Side-chain replacements in a nanobody against a DprA winged helix protein

The target is a DprA winged helix domain-containing protein from Eubacteriales.

Target sequence: MDEELFRHLVFLEKDSGIDMEEFIKLGYFIRCNDTVYRTEKLEEELKEFIEVKKESLFAAIKELGSAKDINKVMELAGIQQFITFSILADELVREGRIVKDKENICLLK

Starting nanobody, numbered sequentially along its chain: QVQLQESGGGLVQAGGSLRLSCAASGFTLFNNVVGWYRQAPGKEREFVAWIVGIWYLQYADSVKGRFTISRDNAKNTVYLQMNSLKPEDTAVYYCARRGYFSLDRNWYWGQGTQVTVSS

A model of the two together, with the target as the first chain:
């Protein structure tokens, strides 16, 4: 799974341009009659993608001491899309590992 | 027991401001796309703004630069600050949420709050 597929999974809207047949071909969904189901492959790959990228993000924030320059944090973490950064940073906030202070990120000790 | 409760709607003159609030209960704002939609009489419900994660904000072109969405995790509340209001902004404003990675478009909707902008 890459960031582009991850973004498409987040933004499922009417007329979003999402190609469900592509996701089915990748093995992430199966269609049974008129119902689409998530596969174990999707669940496992999504969980791995989130955990690996989230820890890379946390390590980048720790190395820089803060995240005043979000672009530099993303570059060091190997994160190319702002939506990926925003979702993973939100998870770190939920876990109590960082806080958002206006436009900055601070580590929680 | 998921609930979204909007408040802050009302009557305002053109050029004025309103701040809408959406208090969430039964779920946390984390791991959700949360946003605002609006529906004017005789029209389809249209997208206004979303917040995804901690920094990803998206706005409809018609409100960009005038409206600001924000999130307060401690209050489990999403806000829509509406400035420079125009008569065409008159609508029922709905708070909406959807979990990440949803296959269908099952949004959970609040009851809506009326915003009326007079000339």

All structures and binding outcomes here are computational predictions, and none comes from an assay.

Round 1. Does the binder's L103R variant gain or lose affinity compared with the starting design?

Prediction: It gains affinity, and L103R is carried forward. In the binder's CDR3 loop, leucine rests against target F29, V36 and R38, whereas arginine only grazes R38. Binder I54 also loses a backbone hydrogen bond with target S86, and binder F101 leaves target L9. These losses do not explain the improvement.

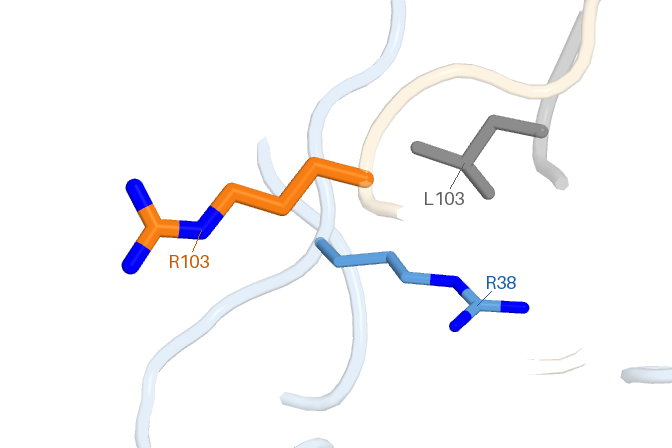
L103R near target R38, with the old binder laid onto the new pose, the old side chain gray, the new one orange and the target blue. In every panel, a dashed line is a polar contact in that particular model; the description keeps to bonds found in a majority of the models.

Round 2. How is binding affected by R98N in CDR3?

Prediction: Negatively, and by a large margin against the best design so far. Arginine donates a hydrogen bond to the backbone of target V10, while asparagine only brushes target L12. The shorter side chain probably cannot span the gap to this stretch of the target. R98 stays.

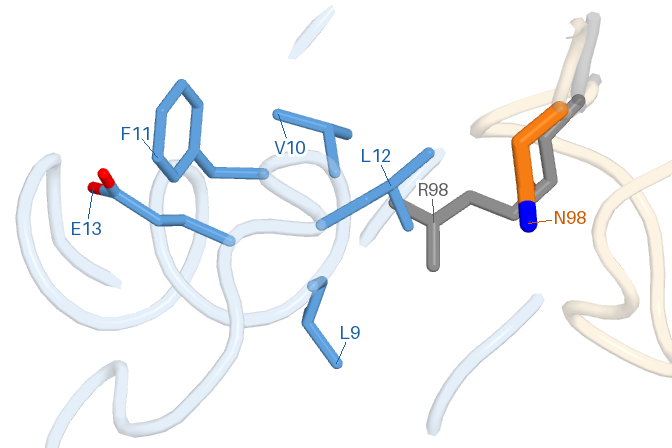
R98N beside target residues L9 through E13.

Round 3. Relative to the best design so far, is the variant with V52Y and Y100F a tighter or a looser binder?

Prediction: Much looser, and neither replacement is kept. Binder V52, in CDR2, nestles against target F11, I83 and I87, with a backbone hydrogen bond to S86. Binder Y100, in CDR3, meets target V10 and I87. The variant cannot be placed reliably on the target. Tyrosine may crowd the space that valine fills, or the hydroxyl at position 100 may matter, but the pair does not separate these possibilities.

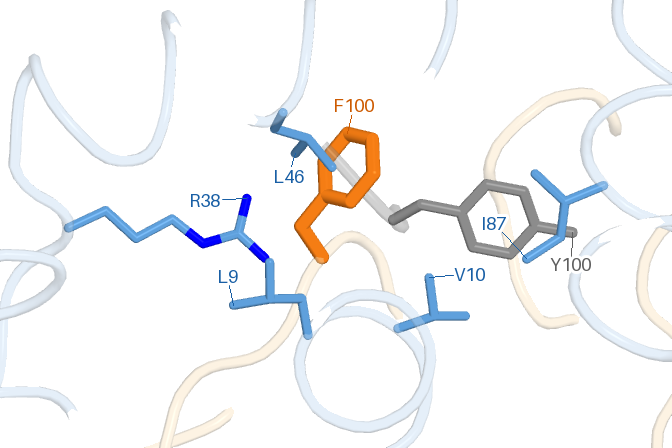
Y100F laid onto the earlier pose, with target L9, V10, R38, L46 and I87.

Round 4. Is F30S, in CDR1, likely to hurt or help the interaction?

Prediction: It likely hurts, so F30 stays. The phenylalanine ring lies across D90, V93 and R94 on a target helix, and serine keeps only the contact with R94. Even charged residues have nonpolar carbons that a ring can cover, and serine seems too small and polar to do so.

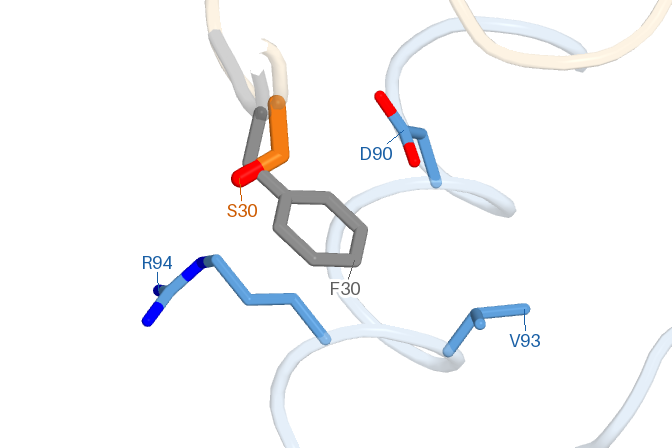
F30S facing target D90, V93 and R94.

Round 5. A colleague asks about R98V: does it bind more poorly or more strongly than the best design so far?

Prediction: Far more poorly, and it is set aside. In place of arginine's hydrogen bond to the target V10 backbone, there is no dependable bound arrangement to inspect. Valine is nonpolar and asparagine polar, yet both fare badly, which suggests that their shortness is the problem.

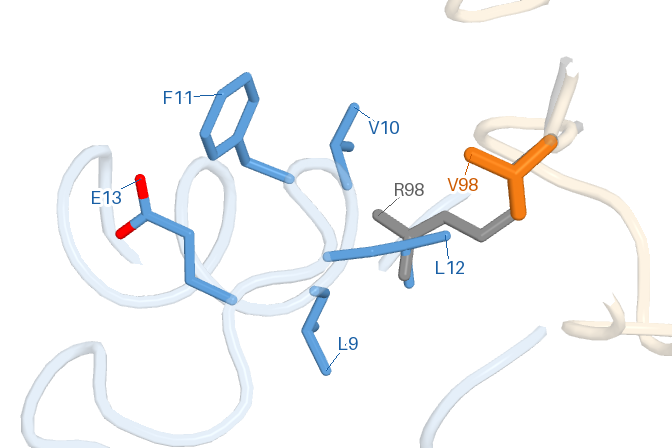
R98V with target L9, V10, F11, L12 and E13.

Round 6. Does the CDR2 variant G53R gain or lose affinity compared with the best design so far?

Prediction: It loses a great deal, and G53 stays. Glycine makes light contact with target S86 and D90, while the arginine variant has no well-defined position on the target. Having no side chain, glycine may let the loop approach the helix closely or adopt a bend that other residues resist.

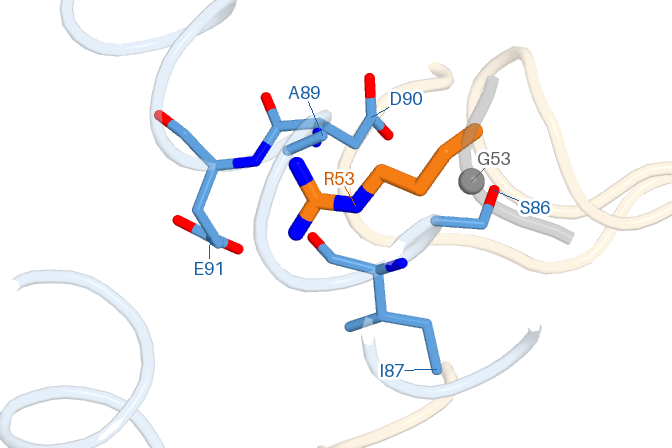
G53R laid onto the earlier pose, near target S86, I87, A89, D90 and E91.

Round 7. How is binding affected by I54Q and Q58M together in CDR2?

Prediction: Positively, and both join L103R in the best design so far. Like isoleucine, Q54 leans on target K100 and makes a backbone hydrogen bond to target S86. It gives up a backbone bond to K100, but its amide adds a hydrogen bond to target D90. Position 58 has no lasting target contact before or after, and binder W50 loses contact with target F11. The bond to D90 is a plausible source of the gain, although neither replacement is tested alone.

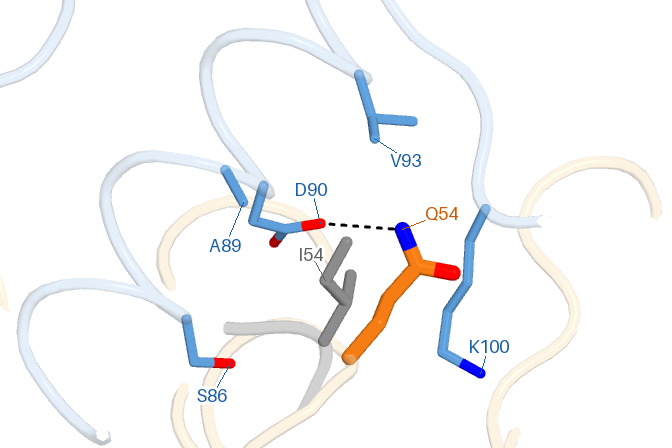
I54Q among target S86, A89, D90, V93 and K100.

Round 8. Is the CDR3 variant R105K a tighter or a looser binder than the best design so far?

Prediction: Neither; affinity is about the same, and the replacement is not kept. Binder R105 sits close to target R38, another positive charge, whereas lysine just reaches target L9. Elsewhere, binder Y56 gains contact with target F11 as binder V33 loses it, and binder F101 picks up target L46. Lysine keeps the charge and finds little to hold, which may be why so little changes.

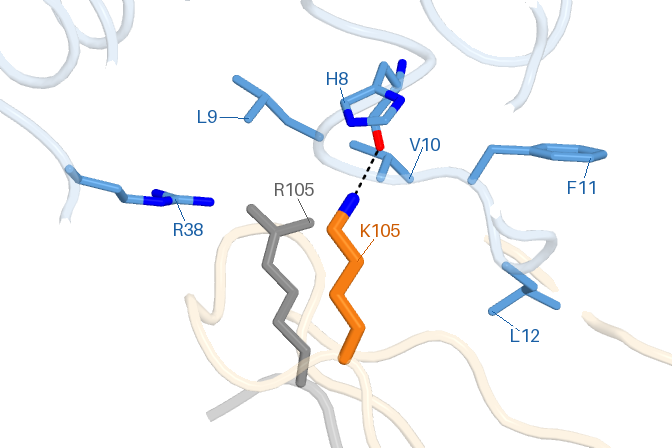
R105K with target H8 through L12 and R38.

Round 9. Are N31D in CDR1 and G53Y in CDR2, made together, likely to hurt or help the interaction?

Prediction: They likely hurt it badly, and both are dropped. Binder N31 forms a hydrogen bond with target E91, and binder G53 skims target S86 and D90. The variant's placement is too uncertain to give new contacts. Aspartate could repel E91, and tyrosine could crowd the helix, as suspected for arginine at position 53. Either or both may be responsible.

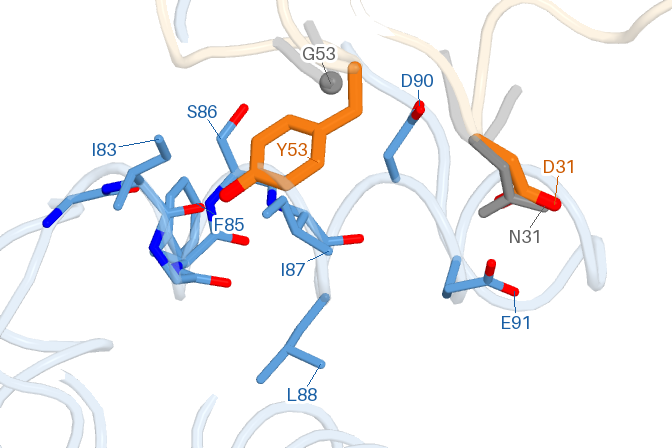
G53Y and N31D laid onto the earlier pose, along target F82 through L88, D90 and E91.

Round 10. Would you tell a colleague that the variant with Q54N and R98A binds more poorly or more strongly than the best design so far?

Prediction: Far more poorly, so Q54 and R98 remain. Before the change, binder Q54 bonds to target D90 and binder R98 forms a salt bridge with target E13. With both shortened, no trustworthy complex emerges. The result agrees with the other short residues at position 98, so it says little about Q54N itself.

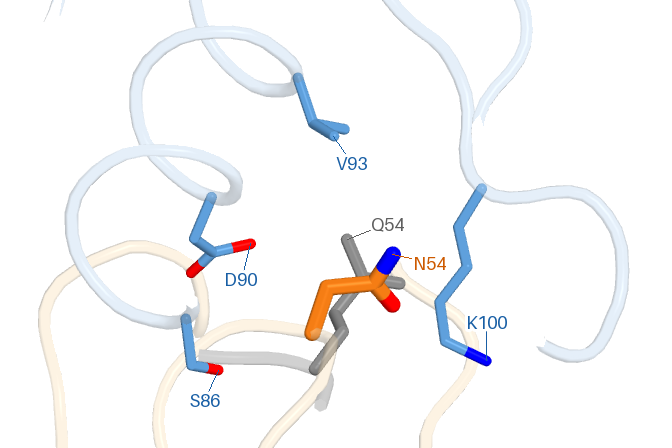
Q54N laid onto the earlier pose, with target S86, D90, V93 and K100.

Round 11. Does the CDR2 variant W55S gain or lose affinity compared with the best design so far?

Prediction: It loses affinity heavily, and W55 stays. Tryptophan spreads over target F82, F85, S86, A89, K100 and I105. Serine retains only the contact with F82 and the backbone hydrogen bond to S86. Because that bond survives, the loss probably reflects the largely nonpolar surface left uncovered when the indole ring goes.

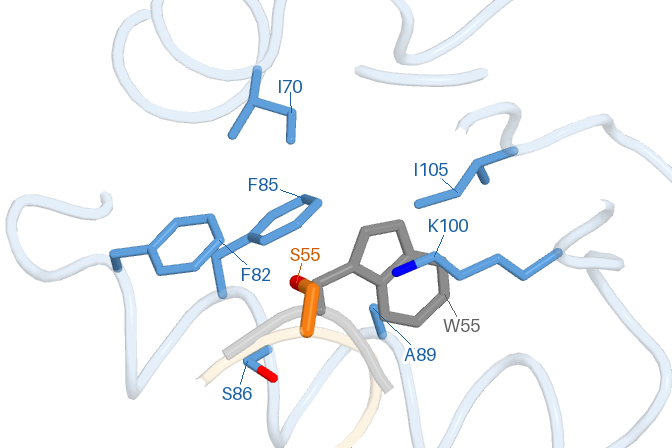
W55S amid target I70, F82, F85, S86, A89, K100 and I105.

Round 12. How is binding affected by R98F?

Prediction: It hardly is, and the best design so far keeps R98. The salt bridge to target E13 gives way to glancing contact with target V10 and F11. Meanwhile binder Y100 gains contact with target F11, and binder R103 forms a salt bridge with target E43, which may compensate. Taken with the shorter replacements, this suggests that size matters more than charge at position 98.

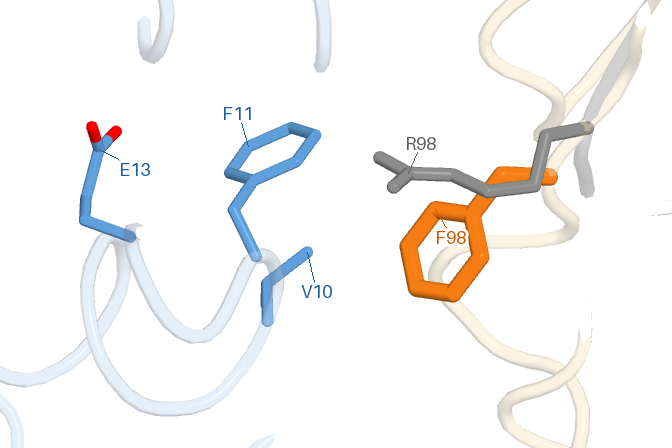
R98F next to target V10, F11 and E13.

Round 13. Relative to the best design so far, is the R105L variant a tighter or a looser binder?

Prediction: Tighter, and R105L is carried forward. Where arginine holds a like charge near target R38, leucine settles against target L12, F29, V36 and R38 itself. The surrounding contacts shift: binder W50 regains target F11, binder R98 comes near target R38, and binder F101 gains target L46 while losing F6, I87 and its backbone bond to R38. Since lysine brings no predicted benefit, the likely advantage is an uncharged, nonpolar side chain on a mostly hydrophobic patch.

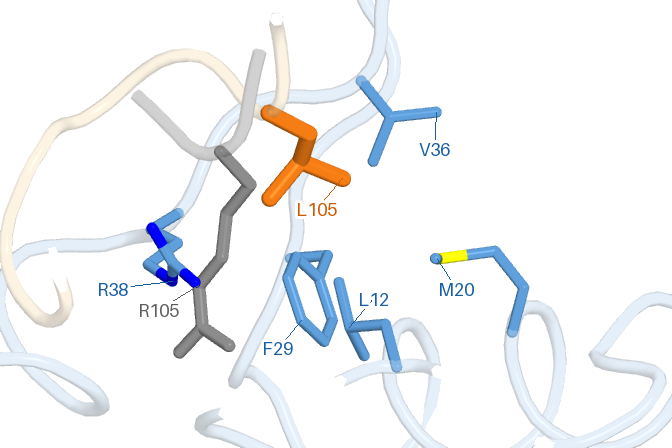
R105L with the old binder laid onto the new pose, showing target L12, M20, F29, V36 and R38.

Round 14. Is Y56L, in CDR2, likely to hurt or help the interaction?

Prediction: It likely hurts, and Y56 stays. Both residues touch target F82 and I83 and make a backbone hydrogen bond to S86, so their own contacts do not explain the difference. The cost may be indirect, as binder V33 parts from target F11 and binder F101 from target K47, although F101 also recovers its backbone bond to target R38.

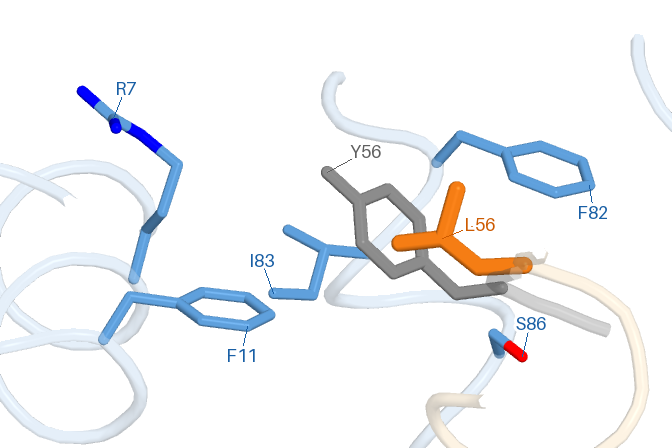
Y56L near target R7, F11, F82, I83 and S86.

Round 15. Should a colleague expect F30R to bind more poorly or more strongly than the best design so far?

Prediction: More poorly, and it is not kept. Arginine preserves the ring's contact with target R94 but not those with D90 and V93. The salt bridge from binder framework residue R71 to target D90 also disappears. A long, flexible side chain apparently cannot stand in for the flat ring, and its charge may be unwelcome beside R94.

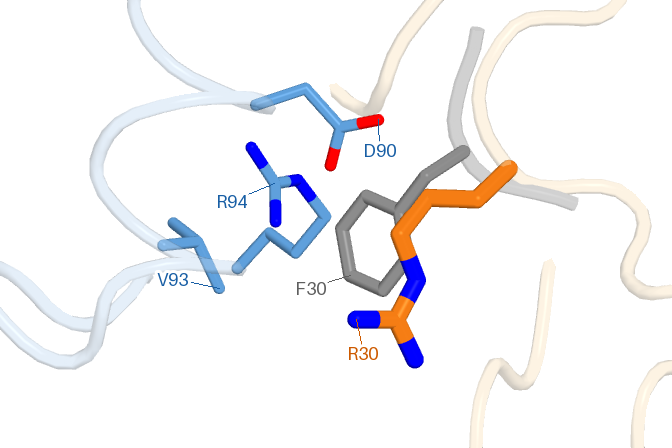
F30R opposite target D90, V93 and R94.

Round 16. Does the F30D variant gain or lose affinity compared with the best design so far?

Prediction: It loses affinity, so F30 is retained. Aspartate forms a salt bridge with target R94 but gives up the ring's contacts with target D90 and V93. Neutral, positive and negative replacements all lose those same contacts, so covering the helix seems to count for more than matching a charge on it.

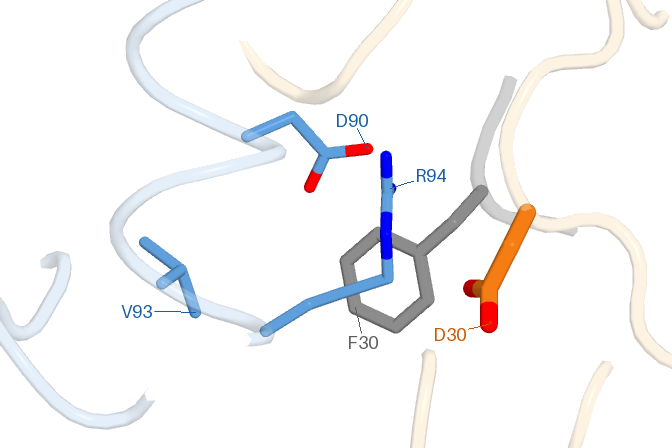
F30D alongside target D90, V93 and R94.

Round 17. How is binding affected by G53R now that the binder also carries I54Q, Q58M and R105L?

Prediction: Very negatively, and G53 stays. Glycine's light contact with target S86 and D90 again gives way to a complex that cannot be modelled with confidence. The same result in two backgrounds points to a local constraint, probably limited room or backbone shape.

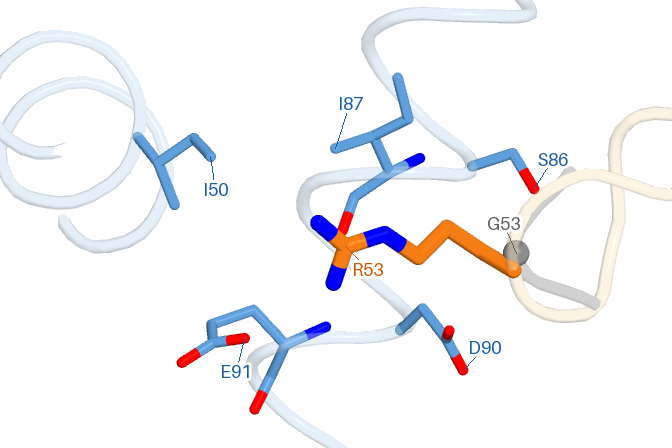
G53R laid onto the earlier pose, with target I50, S86, I87, D90 and E91.

The best design overall comes from round 13 and carries I54Q, Q58M, L103R and R105L. It is predicted to bind far better than the start, and its interface is modelled with confidence.

Final sequence: QVQLQESGGGLVQAGGSLRLSCAASGFTLFNNVVGWYRQAPGKEREFVAWIVGQWYLMYADSVKGRFTISRDNAKNTVYLQMNSLKPEDTAVYYCARRGYFSRDLNWYWGQGTQVTVSS

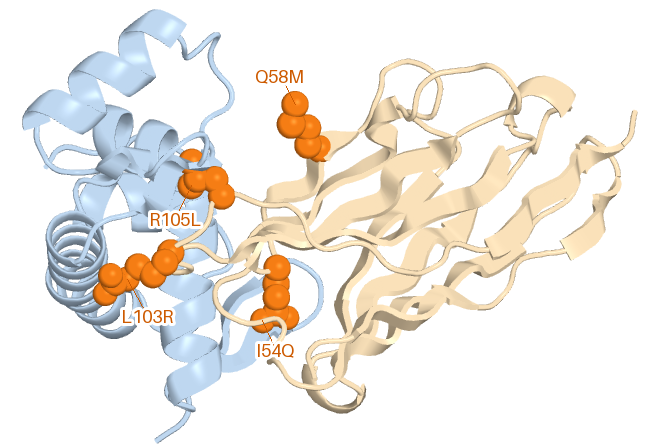
The whole final complex, with the target pale blue, the binder pale orange and the side chains that differ from the start as orange spheres.

The predictions favor a binder whose CDR2 fits closely against the target helix around S86, with backbone hydrogen bonds to that serine from binder V52, Q54, W55 and Y56. They favor glycine at 53, a large aromatic at 55 and tyrosine over leucine at 56. Glutamine at 54, reaching target D90, is supported only together with M58, and the case for keeping V52 and Y100 also rests on a paired change. Farther along the helix, binder F30 supplies a ring across target D90, V93 and R94, and binder R71 pairs with D90.

In CDR3, the predictions favor a large residue at 98, either arginine or phenylalanine, and leucine at 105 against target L12, F29 and V36. They prefer arginine to leucine at 103, where it pairs with target E43 in the final complex. Binder F101 lies against target L46 and I50, while the backbone of binder residues 99 to 103 forms hydrogen bonds with target R38. The changes they disfavor are bulk at 53, short side chains at 55 or 98, polar or charged residues at 30, and a positive charge at 105 beside target R38.